Client: How does a binder grip a patch that is largely loop, where prolines and a tryptophan lie among acidic side chains? It has to cover nonpolar surface without stranding charges or backbone groups that need hydrogen bonds. My target is the HicB family antitoxin of a type II toxin-antitoxin system from Mycobacteriaceae, and my binder is a nanobody.

The target sequence is: MTEYTYRAMWSPNDRSYTGTCIEFPGLRGRGQTATEAIAAVERLVNQDVAAAAGTGWTPPESLTDREYSGRFVVRMSPELHAHLAVESAEQGVSLNQWVLQKLTNRRR

The starting nanobody is: EVQLVESGGGLVQPGRSLTLSCAASGFIVLYSYMGWYRQAPGKQRELVAAINYYNTNYADSVKGRFTISRDNAKNSIYLQMNSLRPEDTALYYCAARPPASRETYWGQGTQVTVSS

Consultant: Every structure and change in binding here is a computed prediction, unconfirmed by measurement. Numbering runs sequentially along each chain, without an antibody scheme. Each round is compared with the working design, the best so far.

Client: Would you expect Y to A at position 53, in CDR2, to loosen the nanobody's hold?

Consultant: Yes, the predicted hold loosens, so the start remains the working design. Neither version has a reliable placement on the target, so contacts cannot explain the loss.

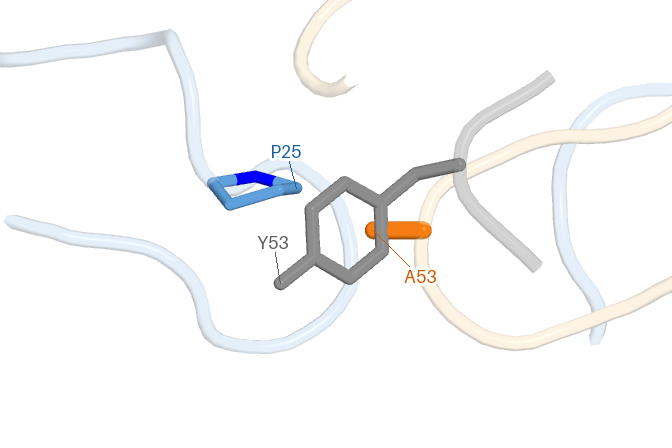
Y to A at binder position 53 near target P25, with the old side chain gray, the new one orange and target residues blue. In every panel, a dashed line is a polar contact in that particular model; the text goes by what most predictions agree on, which may be fewer bonds.

Client: Is the effect of A to L at position 100, in CDR3, positive, negative or null?

Consultant: Negative for predicted affinity, and the mutation is dropped. Leucine offers more nonpolar surface, but with both complexes uncertain, I cannot say what it meets.

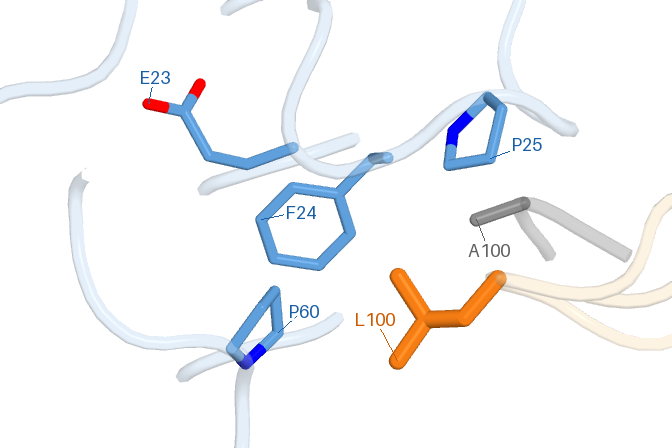
A to L at binder position 100, the old binder laid onto the new pose, with target E23, F24, P25 and P60.

Client: Does Y to N at position 33, in CDR1, give the target a stronger partner?

Consultant: Yes, a stronger one in the prediction, and this becomes the working design. The nanobody now settles into a defined position, with its N33 against target W57. A small, neutral amide may fit this arrangement more easily than a bulky ring.

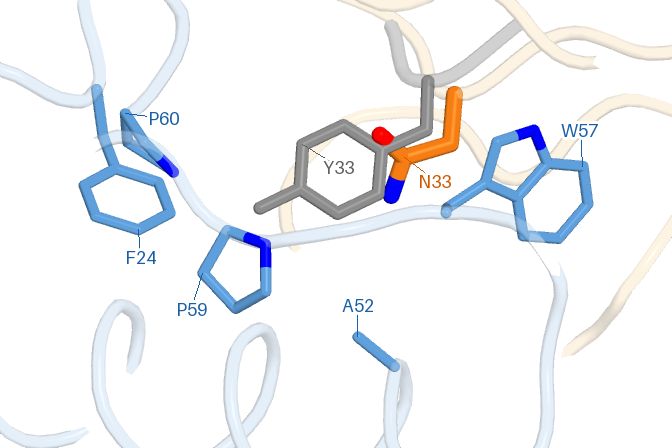
Y to N at binder position 33, with target F24, A52, W57, P59 and P60.

Client: With N33 in the binder, is Y to A at position 53 likely to harm binding?

Consultant: Yes, it is predicted to be harmful. Binder Y53 rests on target P25, and with alanine the placement becomes uncertain. Aromatic rings stack well against proline, and a methyl group probably cannot replace that surface.

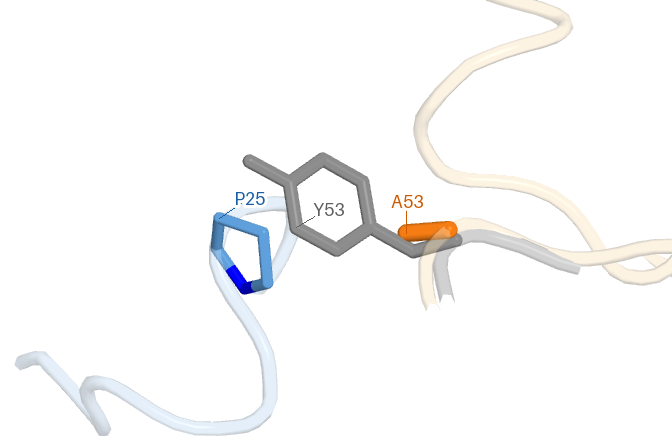
Y to A at binder position 53, with target P25.

Client: Sort this combination as stronger, weaker or unchanged: N to D at position 33, Y to I at position 54 and A to L at position 100.

Consultant: Far weaker, as modelled. Beforehand, binder N33 meets target W57, binder Y54 in CDR2 lies against target E23 and P60, and the backbone of binder A100 hydrogen-bonds to target D48. The variant has no dependable fit, and this round cannot divide the blame.

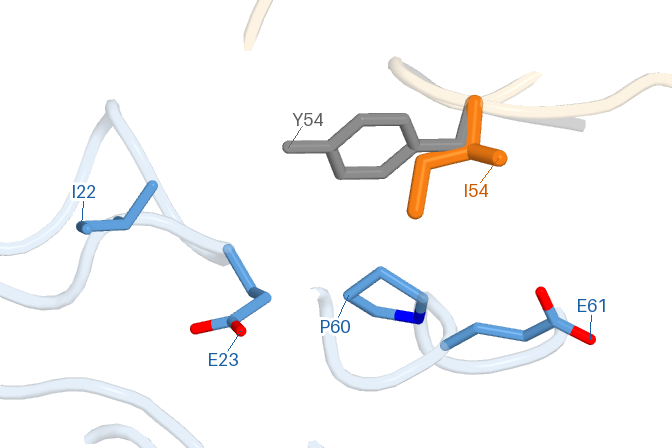
Y to I at binder position 54, the variant laid onto the earlier pose, with target I22, E23, P60 and E61.

Client: Would Y to V at position 54, alone, loosen the hold?

Consultant: Yes, the computed hold loosens greatly. The ring lying against target E23 and P60 is gone, and no clear binding position remains. In this arrangement, valine may be too short to stand in for it.

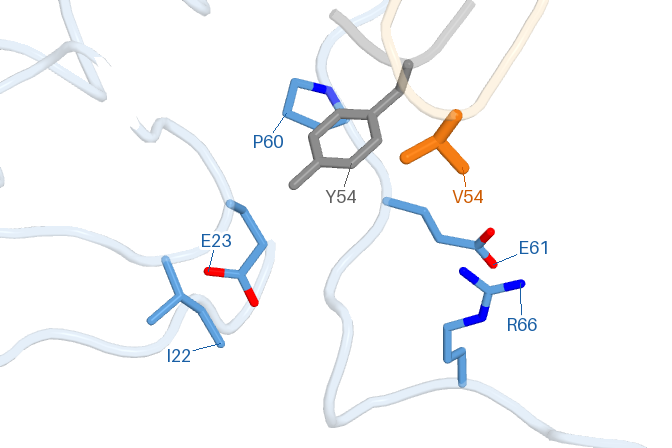
Y to V at binder position 54, with target I22, E23, P60, E61 and R66.

Client: Is N to V at position 33 positive, negative or null for affinity?

Consultant: Strongly negative in the prediction. Asparagine sits against target W57, whereas valine leaves the complex unresolved. Being small is evidently not enough here; valine's branching or its lack of a polar group may be the trouble.

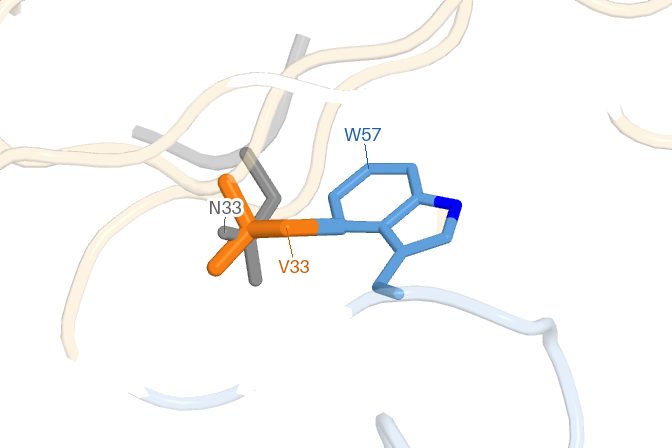
N to V at binder position 33, with target W57.

Client: Do we get a stronger partner from Y to A at position 53, Y to V at position 54 and A to L at position 100 together?

Consultant: No, a much weaker one is predicted, with no trustworthy placement. The binder loses the rings covering target P25, E23 and P60, and changes the residue whose backbone bonds to target D48. Each ring removal already hurts this working design separately, so the result is consistent.

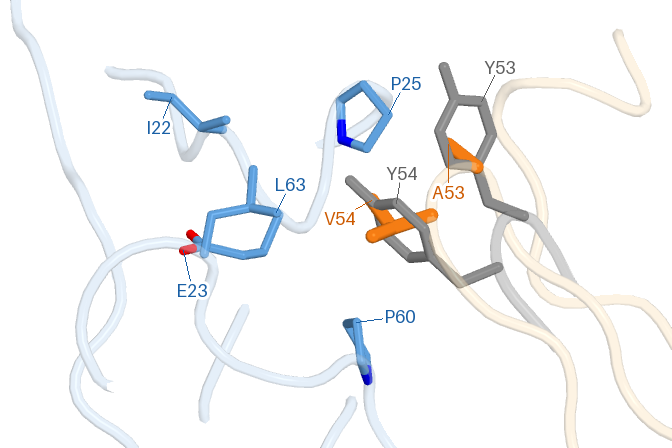
Y to V at binder position 54 and Y to A at position 53, with target I22, E23, P25, P60 and L63.

Client: Is N to D at position 33, by itself, likely to be harmful?

Consultant: Yes, it is expected to be very harmful. The amide beside target W57 becomes a carboxylate of similar size, and the nanobody no longer docks convincingly. Burying a negative charge on an already acidic site is a plausible cost.

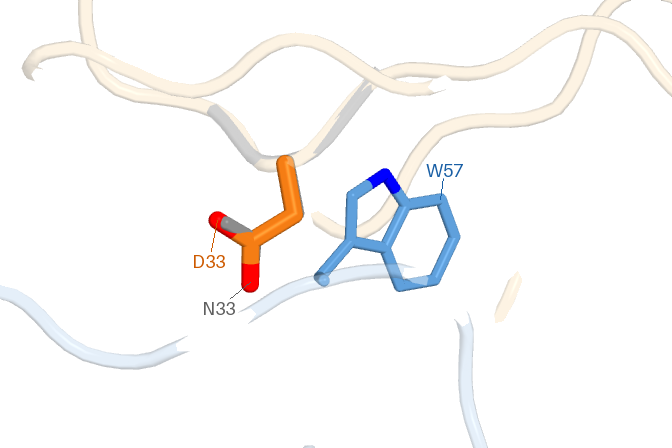
N to D at binder position 33, the variant laid onto the earlier pose, with target W57.

Client: Which bin takes P to N at position 99, in CDR3: stronger, weaker or no change?

Consultant: Weaker, by a large predicted margin. Binder P99 fits against target G26, while the asparagine variant finds no settled position. Proline restricts the backbone, so it may hold CDR3 in a useful shape.

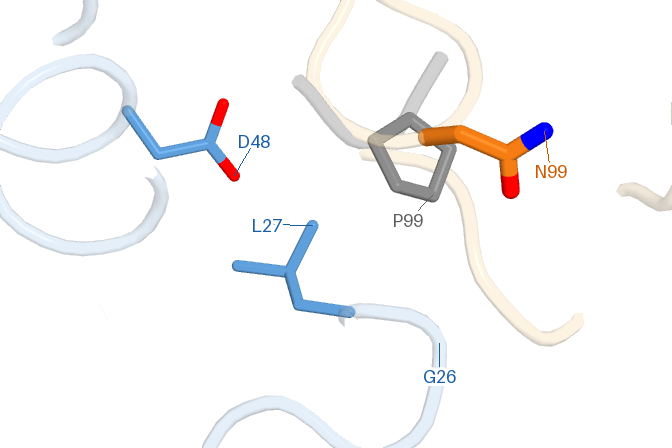
P to N at binder position 99, with target G26, L27 and D48.

Client: Would you expect A to F at position 95, at the base of CDR3, to loosen the hold?

Consultant: Yes, the modelled hold loosens sharply. Binder A95 touches target W57, and with phenylalanine the placement is unreliable. Alanine probably leaves room for the tryptophan that a second large ring would take away.

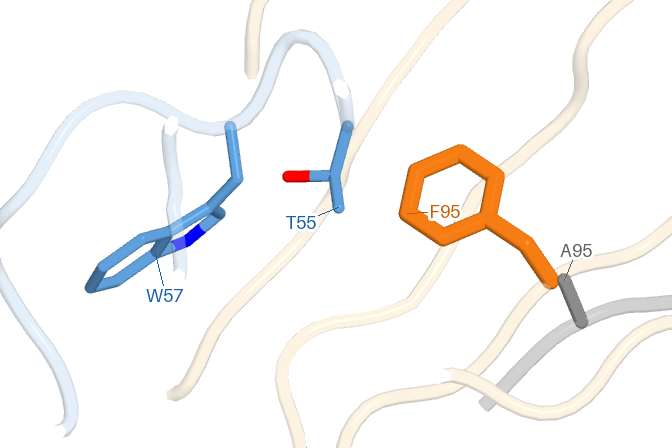
A to F at binder position 95, with target T55 and W57.

Client: Is the effect of Y to Q at position 31, in CDR1, positive, negative or null?

Consultant: Negative, as computed, so the working design still carries only the N33 mutation. Binder Y31 covers target P25 and G26, while glutamine reaches only G26. Losing the ring against proline likely accounts for the drop.

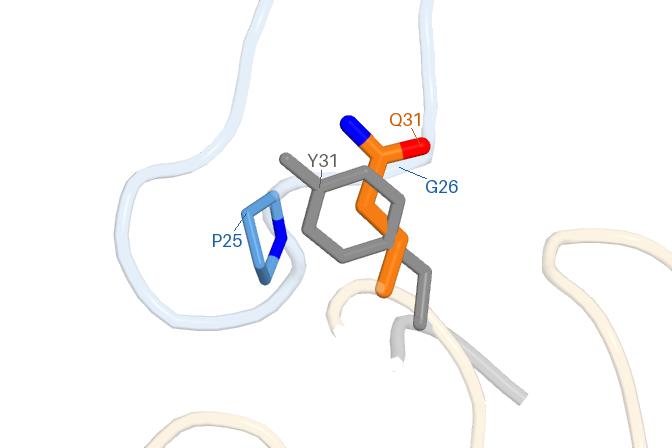
Y to Q at binder position 31, with target P25 and G26.

Client: Does the target gain a stronger partner from N to Y at position 33, A to L at position 100 and R to T at position 102?

Consultant: Yes, a stronger one is predicted, and all three enter the working design. Where binder N33 meets only target W57, Y33 hydrogen-bonds to target D48 and lies against A52, W57, T58, P59 and P60. Binder L100 keeps the backbone bond to target D48 and adds packing against L27, L44, Q47 and D48. Binder R102 has no lasting contact, and T102 only grazes target A51 and T55.

The nanobody also shifts. Its framework Y37 reaches target W57, its N52 meets target P60, and its Y54 trades target P60 for L63. Hydrogen bonds from the binder's M34 backbone to target W57 and from binder N57 to the target's G56 backbone disappear.

Client: Can any one of those mutations take credit?

Consultant: This design differs from the unsuccessful second-round variant only at binder position 102, so threonine is favored over arginine when Y33 and L100 are present. Its faint contacts do not explain why. The separate contributions of the other two remain unknown.

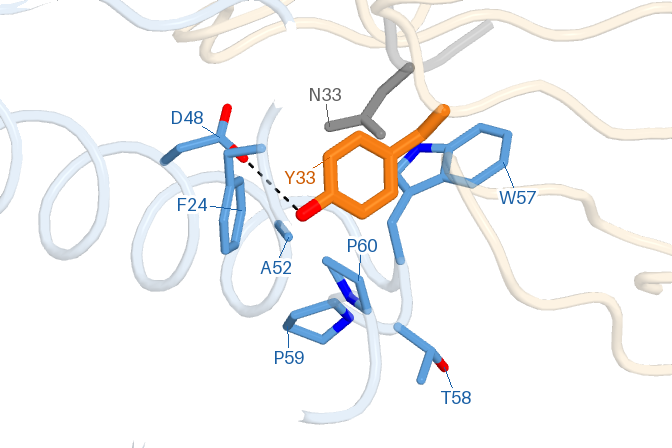
N to Y at binder position 33, with target F24, D48, A52, W57, T58, P59 and P60.

Client: Is it likely harmful to combine Y to F at position 33, N to L at position 52 and T to S at position 102?

Consultant: Yes, severely so in the prediction, and no clear complex emerges. Phenylalanine lacks the hydroxyl for bonding to target D48. Leucine cannot reproduce the bond from binder N52, in CDR2, to the backbone of target T58, and serine trims a marginal contact. The lost hydrogen bonds are plausible causes, but neither is isolated.

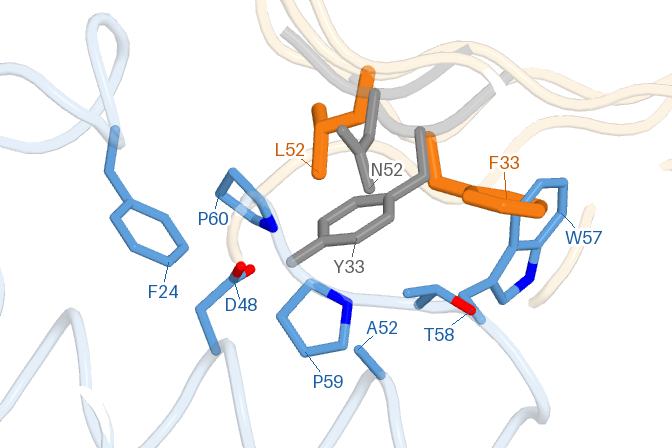
Y to F at binder position 33 and N to L at position 52, the variant laid onto the earlier pose, with target D48, W57, T58 and P60.

Client: In this working design, would Y to V at position 54 loosen the hold?

Consultant: No, the predicted hold tightens, and valine is carried forward. Tyrosine bonds to the backbone of target I22 and touches E23 and L63. Valine gives up that bond but nestles among target E23, P60, E61 and L63. Binder Y53 also gains target E23, while binder R97 leaves target T55. The same mutation fares badly before the nanobody shifts, which suggests that the new orientation suits a compact side chain here.

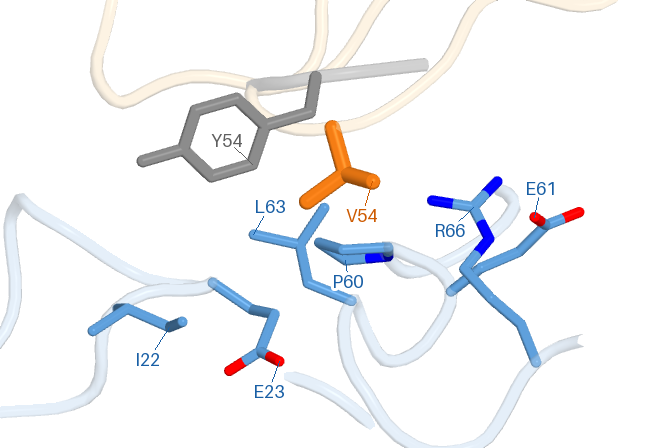
Y to V at binder position 54, with target I22, E23, P60, E61, L63 and R66.

Client: Is Y to L at position 31 positive, negative or null for affinity?

Consultant: Heavily negative, as modelled. Tyrosine covers target P25 and G26, while leucine leaves the placement in doubt. Since polar glutamine and nonpolar leucine both lose ground, the flat aromatic face probably matters.

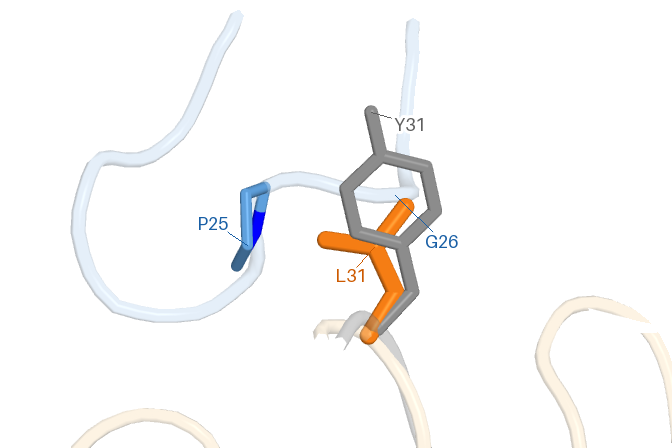
Y to L at binder position 31, the variant laid onto the earlier pose, with target P25 and G26.

Client: Do Y to H at position 33, Y to A at position 53 and P to L at position 98 make a stronger partner?

Consultant: No, a far weaker one is expected, without a reliable fit. Histidine may not span target D48 and the W57 loop as tyrosine does, and alanine removes the ring against target E23 and P25. Binder P98 has no persistent target contact but could shape CDR3. These effects cannot be separated.

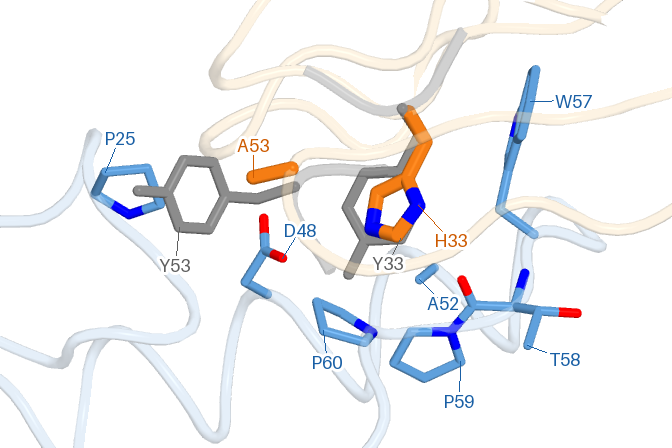
Y to H at binder position 33 and Y to A at position 53, the variant laid onto the earlier pose, with target P25, D48, W57 and P60.

Client: Which design comes out best overall?

Consultant: The one that differs from the start by Y to V at position 54, A to L at position 100 and R to T at position 102. Its predicted binding is far better than the start's, though the modelled interface is only moderately certain.

Its sequence is: EVQLVESGGGLVQPGRSLTLSCAASGFIVLYSYMGWYRQAPGKQRELVAAINYVNTNYADSVKGRFTISRDNAKNSIYLQMNSLRPEDTALYYCAARPPLSTETYWGQGTQVTVSS

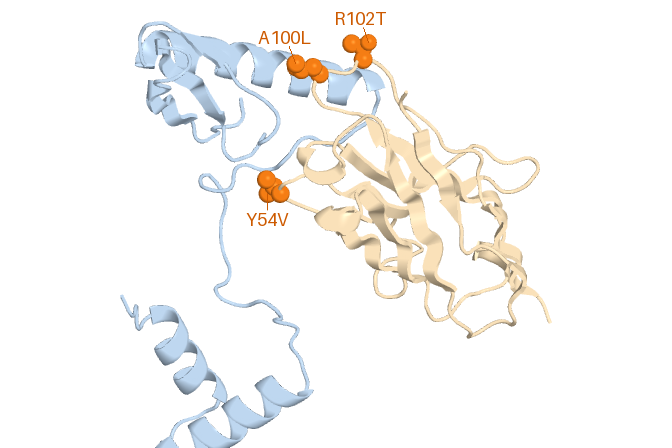
The final complex, with the target pale blue, the binder pale orange and side chains that differ from the start as orange spheres.

Client: So what does this target want from a binder?

Consultant: The predictions favor surrounding target W57, here with binder Y33, Y37, A50, A95, R97 and T104. They also favor polar partners for target D48: the binder's Y33 hydroxyl, R97 salt bridge and L100 backbone. Binder Y31 and Y53 supply aromatic faces for target P25, while binder N52 and N55 bond to the target backbone at T58 and E61.

Some preferences depend on context. In the binder, Y33 and nonpolar L100 do well alongside T102, and compact V54 is favored only in the shifted orientation. The predictions argue against removing the rings at binder positions 31 and 53 and, at least in the earlier orientation, against aspartate or valine at 33, a bulky ring at 95, or giving up the proline at 99.